# Tuning a nanobody against the Nob1 PINc domain

The surface this nanobody covers spans helices, strands and loops, mixing hydrophobic side chains with many acidic ones. It belongs to the PINc domain of the endoribonuclease Nob1 from Pyrococcus abyssi.

Target sequence: LKLVLDSSVFIQGLDIEGYTTPKVVDEVKDRESRILLESLISSGKVKVVEPSKEALRAVKNAALKTGEIEELSEADLEVLALAYELKAEVFSDDYNVQN

Starting nanobody: QVQLVESGGGLVQPGGSLRLSCVASGFTARLRFLGYIGWFRQAPGKEREGLSRIGLFLRDNTSYSDSVKGRFTISRDNAKNTVYLQMNSLKPEDTAVYYCARLRNYRLSTGTADYWGQGTQVTVSS

A model of the two together, with the target as the first chain:
Amino acid sequence: LKLVLDSSVFIQGLDIEGYTTPKVVDEVKDRESRILLESLISSGKVKVVEPSKEALRAVKNAALKTGEIEELSEADLEVLALAYELKAEVFSDDYNVQN
Amino acid sequence: QVQLVESGGGLVQPGGSLRLSCVASGFTARLRFLGYIGWFRQAPGKEREGLSRIGLFLRDNTSYSDSVKGRFTISRDNAKNTVYLQMNSLKPEDTAVYYCARLRNYRLSTGTADYWGQGTQVTVSS
């Protein structure tokens, strides 16, 4: 199972094995989240991989066609591109208010 | 805001086929691009069980439960914001209310579902 992890995984303190991207790493600023992320990278549990230029272009072009590219961060674009490139699943655990 | 609407249920004979549709609306870009849509069902007196799910946007990653693998096929039409469940070789034990849900991640579980449709009844009977 290949997983690409977005920043919300680390911000929520989840200890999950998988891939992430340079922009996700840059986006994690909180001290506690940063310590967790660096520990997971150091142990090899999380691998930082840059998506290919071709995958990034494909994702950006598709988001441009929908007019939604400005609603996606650079980290979001990299996560999508890497998941597309690796045919991986995405693990995003953003909490939503129940109603 | 966020809405999921199922359709396509009905009465069908054993061995028959149905195609369910799940139309999604009101999703933000992030919810749509990073998320999944899954199909679940619930028979009377039973817990809601996951059947299949598919990635959204450019991702076509699919997963199926063992109970429906080989008989059901999940697909989607991005232009229509619609996810389909093609159900073949239907059996009486497939009788249930079928729901679509938006899932926060790849796991096919009610615990990862944050938005649900209202459901559509499928009845398999002679």

Numbering runs sequentially along each chain and follows no antibody scheme. All structures and effects on binding come from computational prediction, and none is measured. Each candidate alters the working design, the best so far, in its binding loops: CDR1, CDR2 and CDR3.

## Candidate 1

Q: What does Arg32→Tyr + Arg104→Tyr do to the starting nanobody?

A: It is expected to reduce affinity. In CDR1, Arg32's salt bridge to target Glu68 goes unreplaced. In CDR3, position 104 trades a salt bridge with target Asp93 for packing against Tyr95. Removing both positive charges probably suits this acidic surface poorly.

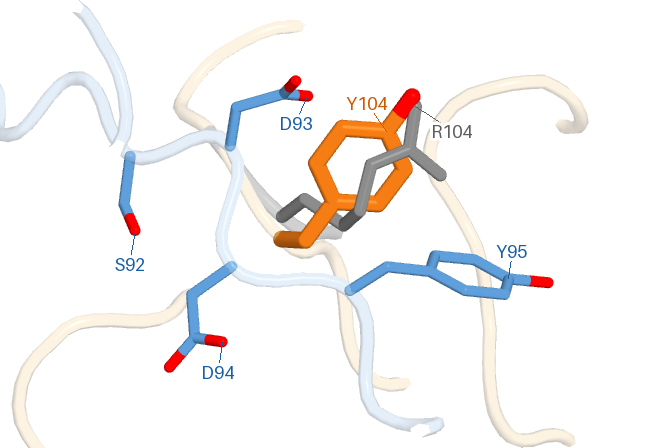
Arg104→Tyr beside target Asp93 and Tyr95, with the old side chain gray, the new one orange and target residues blue. Only one of the repeated predictions is pictured each time, with dashes for its possible hydrogen bonds; the description keeps to bonds found in a majority of the models.

## Candidate 2

Q: How does Ala29→Val + Leu34→Tyr + Arg59→Tyr fare?

A: This is a predicted loss. The new tyrosines find contacts, but the nanobody shifts. Val29 lacks alanine's backbone hydrogen bond to target Glu71, and binder Arg30 leaves the target's Asp6, Asp76 and Asp94 for Glu68 and Glu71. The added bulk in CDR1 may not fit the original position.

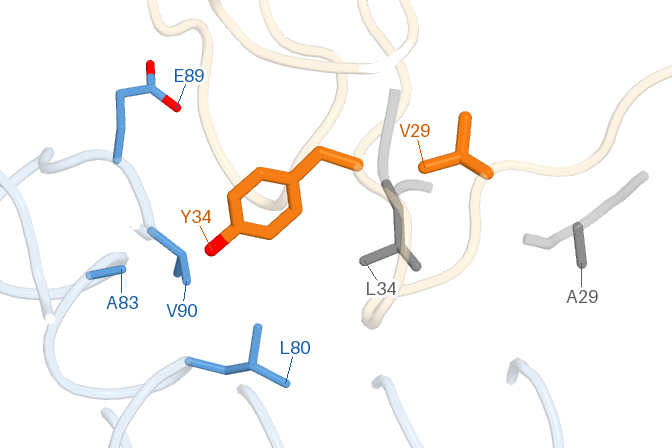
Leu34→Tyr and Ala29→Val with target Leu80 and Val90, the old binder overlaid on the new pose.

## Candidate 3

Q: What follows from Asn61→Phe + Tyr106→Pro + Thr112→Ser?

A: The changes are expected to enhance affinity, and they enter the working design. In CDR2, Phe61 lies against target Lys87, Ala88 and Glu89, replacing asparagine's hydrogen bonds. In CDR3, Pro106 gives up target Leu1 and Leu3 but keeps Glu89 and Phe91, while Ser112 makes no lasting contact. Binder Arg104 gains a backbone-to-backbone hydrogen bond with target Ser92, perhaps because proline shapes the loop.

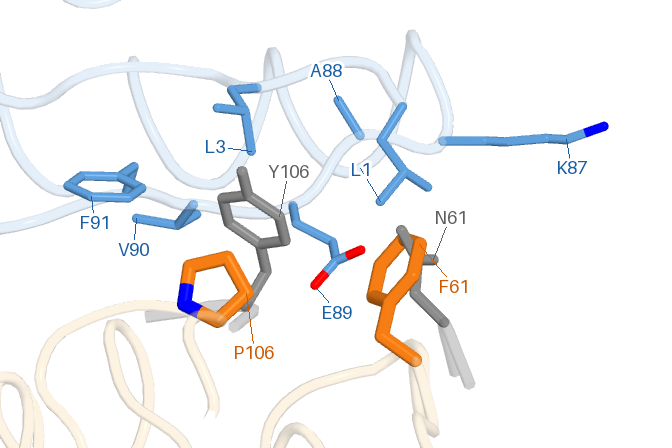
Tyr106→Pro and Asn61→Phe with target Leu1, Leu3 and Lys87 through Phe91.

## Candidate 4

Q: What is the effect of Arg59→Asn + Pro106→Tyr + Arg107→Ile?

A: It is predicted to destabilize the complex greatly. Asn59 holds target Tyr84 but lets go of Lys87, and Ile107 still meets target Phe91. Tyr106 regains target Leu1 and Leu3, yet the backbone bond to Ser92 disappears. That bond may matter more than the extra packing.

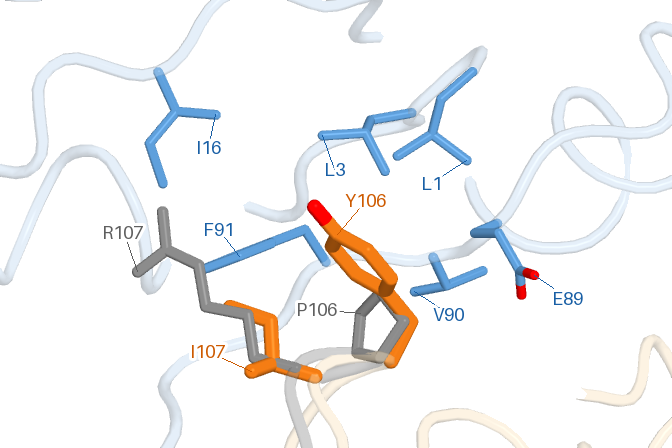
Pro106→Tyr and Arg107→Ile with target Leu1, Leu3, Glu89 and Phe91.

## Candidate 5

Q: How does Tyr36→Leu + Arg104→Tyr + Pro106→Val compare?

A: It is far less likely to bind, by the model, and cannot be placed reliably. Leucine lacks the hydroxyl that Tyr36 offers the backbone of target Val90, and Tyr104 cannot form a salt bridge with target Asp93. Either could contribute, as could losing proline.

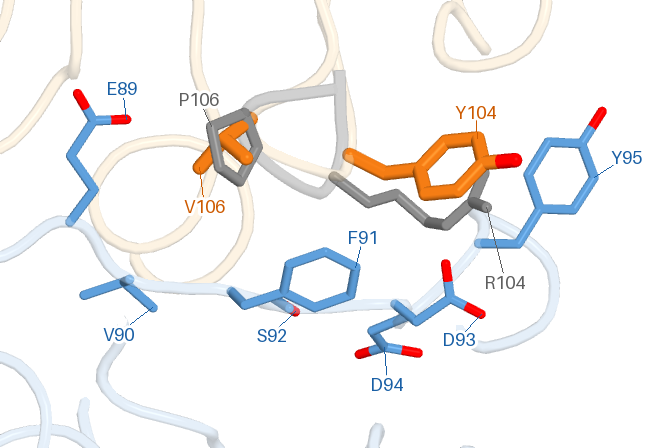
Arg104→Tyr and Pro106→Val with target Glu89 through Tyr95.

## Candidate 6

Q: What happens with Arg30→Asn + Arg32→Tyr + Phe61→Asn?

A: A large predicted loss follows, leaving the binding position uncertain. The arginines being replaced pair with target Asp6, Asp76, Asp94 and Glu68. Losing their charge is the likelier cause, since the starting nanobody docks with Asn61.

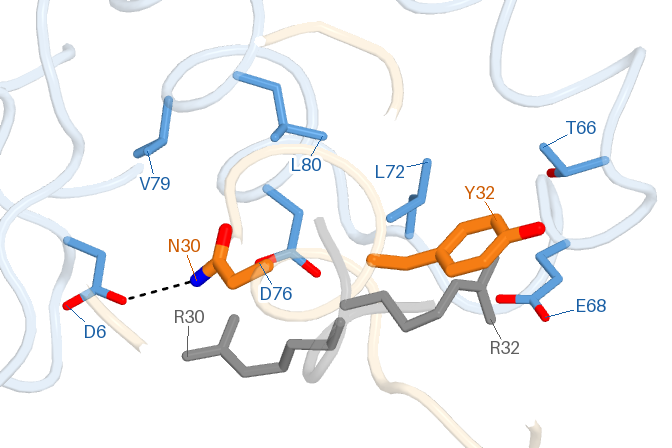
Arg30→Asn and Arg32→Tyr with target Asp6, Glu68 and Asp76.

## Candidate 7

Q: Where does Leu34→Met + Phe61→Asn + Arg104→Asn lead?

A: Predicted affinity is about the same, so the working design stays. Met34 keeps target Leu80 and Val90 and also reaches Asp6, Asp76 and Val79. Asn61 exchanges some packing for a hydrogen bond to target Glu89. Asn104 preserves the backbone bond to target Ser92 and replaces the Asp93 salt bridge with a hydrogen bond. Gains and losses may cancel.

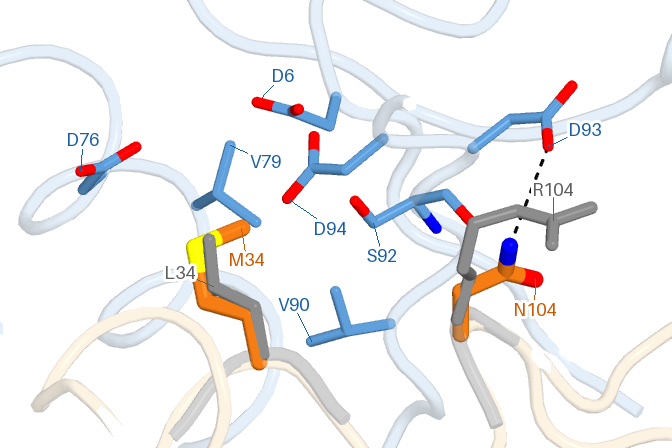
Leu34→Met and Arg104→Asn with target Val79, Val90, Ser92 and Asp93.

## Candidate 8

Q: What comes of Tyr36→Arg + Arg107→Tyr?

A: The pair is expected to hurt badly, and no dependable arrangement emerges. In the working design, Tyr36 bonds to the backbone of target Val90 and Arg107 rests on target Phe91. A flexible arginine may be a poor substitute for Tyr36's firmly positioned hydroxyl, though neither change is tested alone.

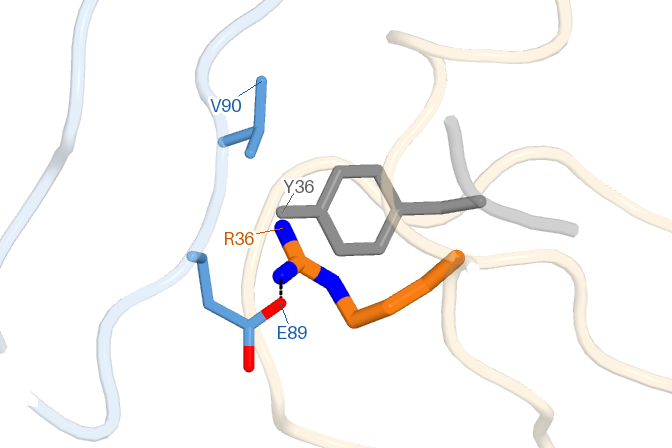
Tyr36→Arg with target Glu89 and Val90.

## Candidate 9

Q: How does the complex respond to Phe33→Tyr + Gly55→Ser?

A: The changes are predicted to stabilize it, and both are kept. In CDR1, Tyr33 retains the ring's packing against target Ala63, Leu72 and Leu80 and adds hydrogen bonds to Thr66 and Glu68. Tyrosine seems suited to a hydrophobic pocket with a polar rim. Ser55, like glycine, has no stable target contact, but could influence CDR2's shape.

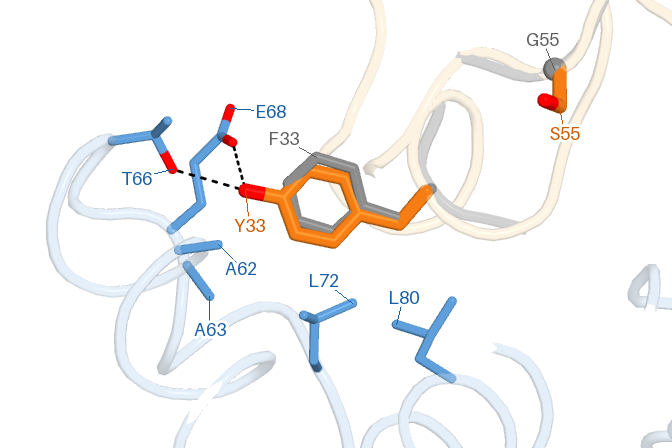
Phe33→Tyr and Gly55→Ser with target Ala63, Thr66, Glu68, Leu72 and Leu80.

## Candidate 10

Q: What does Arg59→Asn + Phe61→Asn + Pro106→Tyr do?

A: It is expected to reduce affinity sharply. Asn59 retains only packing against target Tyr84. Asn61 hydrogen-bonds to target Ala88 and Glu89, and Tyr106 reaches target Leu1 and Leu3. These additions apparently cannot offset the losses, which include binder Arg104's backbone bond to target Ser92 and binder Arg30's bridge to target Asp94.

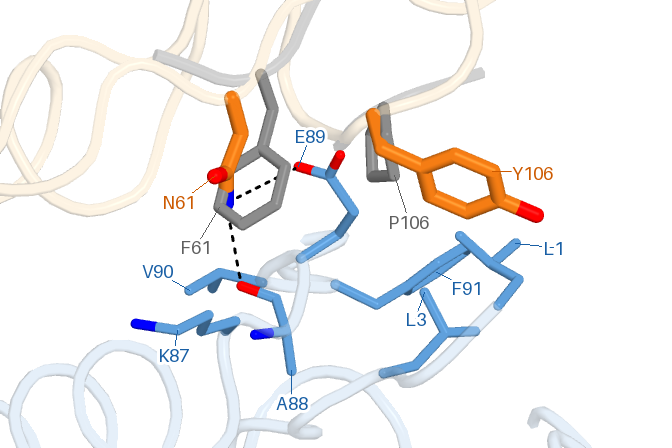
Pro106→Tyr and Phe61→Asn with target Leu1, Leu3, Ala88 and Glu89.

## Candidate 11

Q: How does Arg30→Asn + Tyr36→Ile + Asp114→His turn out?

A: By the model, this nanobody is much less likely to bind, and its placement is unreliable. Binder Asp114 only grazes target Asp94 beforehand, so removing Arg30's salt bridges and Tyr36's hydrogen bond from CDR1 is the more plausible explanation.

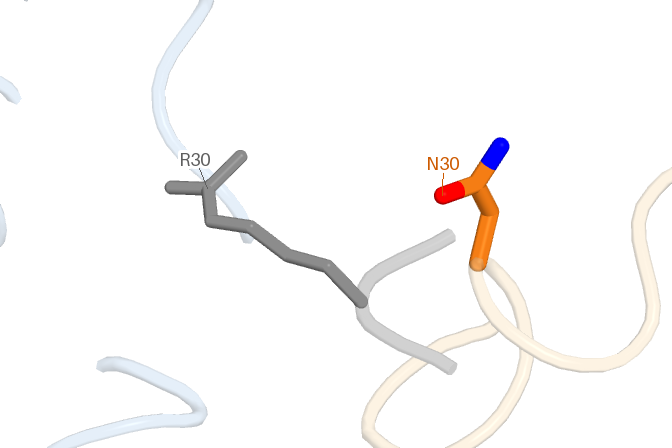
Arg30→Asn, with the old binder overlaid on the new pose.

## Candidate 12

Q: What results from Ala29→Asn + Arg104→Ala + Asn105→Val?

A: The predicted loss is large, with no trustworthy docking. Ala104 cannot reproduce arginine's reach across target Asp93 through Tyr95, and Val105 lacks the amide that bonds to target Ser92's backbone. Asn29 might also crowd target Glu68 and Glu71. These effects cannot be separated.

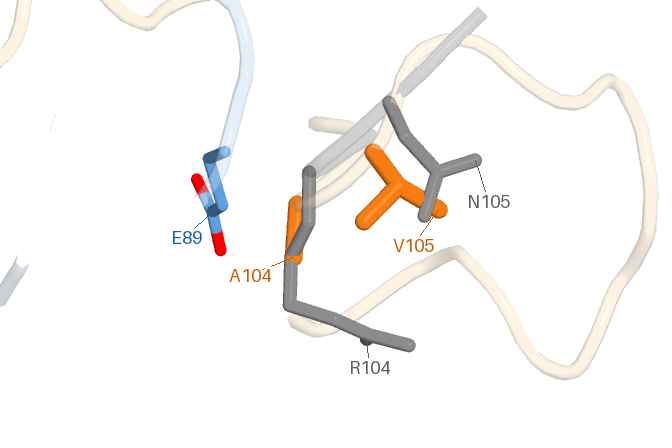
Arg104→Ala and Asn105→Val with target Glu89, the old binder overlaid on the new pose.

## Candidate 13

Q: How does Leu31→Glu + Arg59→Leu + Arg107→Ile fare?

A: It is expected to help and becomes the working design. Leu59 lies against target Tyr84 and Lys87 without arginine's hydrogen bond, and Ile107 keeps the contact with target Phe91. Glu31 just brushes target Asn96, whereas leucine has no steady partner. Nonpolar side chains seem sufficient at 59 and 107, but the contacts do not explain the gain.

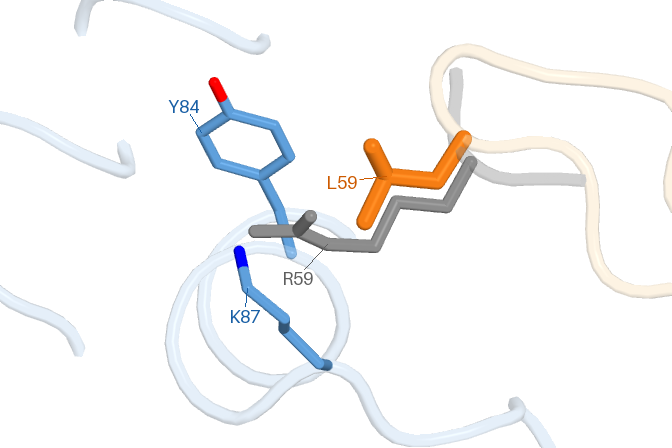
Arg59→Leu with target Tyr84 and Lys87.

## Candidate 14

Q: What is the effect of Glu31→Ser + Ile37→Met + Arg104→Asn?

A: Expected affinity is essentially unchanged, and the changes are not kept. Ser31 hydrogen-bonds to target Asn96, while position 37 stays out of contact. Asn104 loses the salt bridge to target Asp93 but again keeps the bond to Ser92, suggesting that backbone placement matters more here than charge.

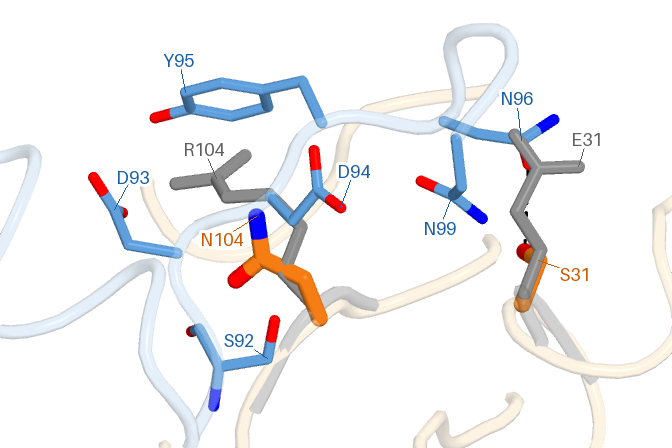
Arg104→Asn and Glu31→Ser with target Ser92, Asp93 and Asn96.

## Candidate 15

Q: What happens with Leu59→Arg + Phe61→Asn + Pro106→Tyr?

A: The combination is predicted to destabilize the complex severely. Arg59 and Asn61 recover hydrogen bonds, and Tyr106 returns to target Leu1 and Leu3. However, binder Arg104 loses its bond to target Ser92 and its packing against Asp93 and Asp94. Every return to Tyr106 loses that bond, which suggests that proline supports it.

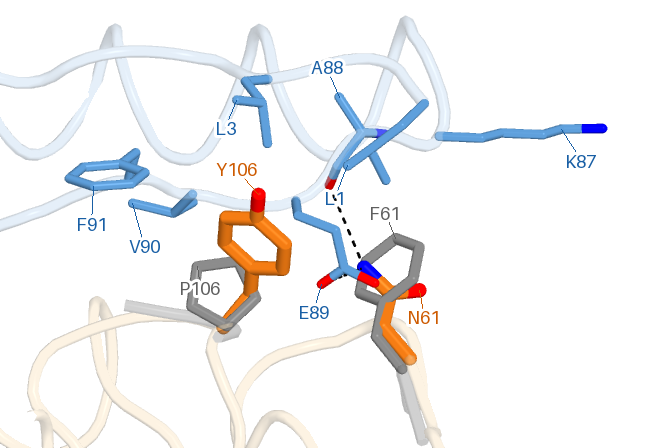
Pro106→Tyr and Phe61→Asn with target Leu1, Leu3, Glu89 and Phe91.

## What this target wants

The best design is candidate 13, which also carries the changes from candidates 3 and 9. By the model, it is far more likely to bind than the start, and its interface is confidently predicted.

Final sequence: QVQLVESGGGLVQPGGSLRLSCVASGFTARERYLGYIGWFRQAPGKEREGLSRISLFLLDFTSYSDSVKGRFTISRDNAKNTVYLQMNSLKPEDTAVYYCARLRNPILSTGSADYWGQGTQVTVSS

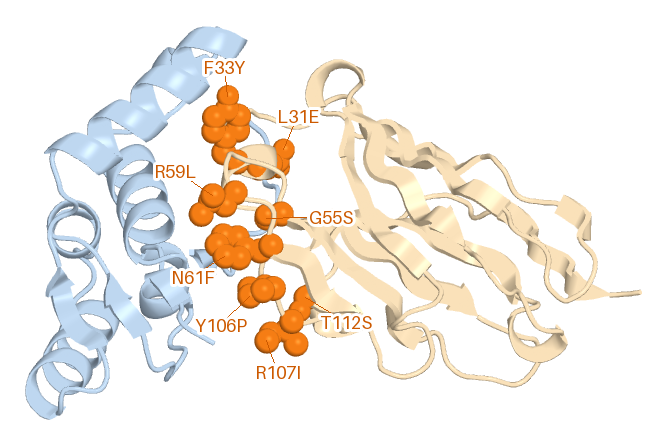
The final complex, with the target pale blue, the binder pale orange and side chains that differ from the start as orange spheres.

In CDR1, the predictions favor positive charge facing the target's acids: Arg30 for the cluster of Asp6, Asp76 and Asp94, and Arg32 for Glu68. They also favor a small Ala29, Tyr33 in the polar-rimmed pocket, an aliphatic side chain at 34, and Tyr36 bonded to target Val90's backbone.

In CDR2, the favored design lays hydrophobic Phe57, Leu58, Leu59 and Phe61 across the target's helices and adjoining loop, while Arg53 pairs with target Glu89. In CDR3, it places Asn105, Pro106 and Ile107 against target Phe91. Either arginine or asparagine at 104 can maintain the backbone bond to target Ser92.

Because changes come in groups, these individual roles are inferences. The predictions argue against replacing Arg30 or Tyr36, enlarging Ala29, or restoring Tyr106, whose extra packing appears to come at the expense of CDR3's backbone fit.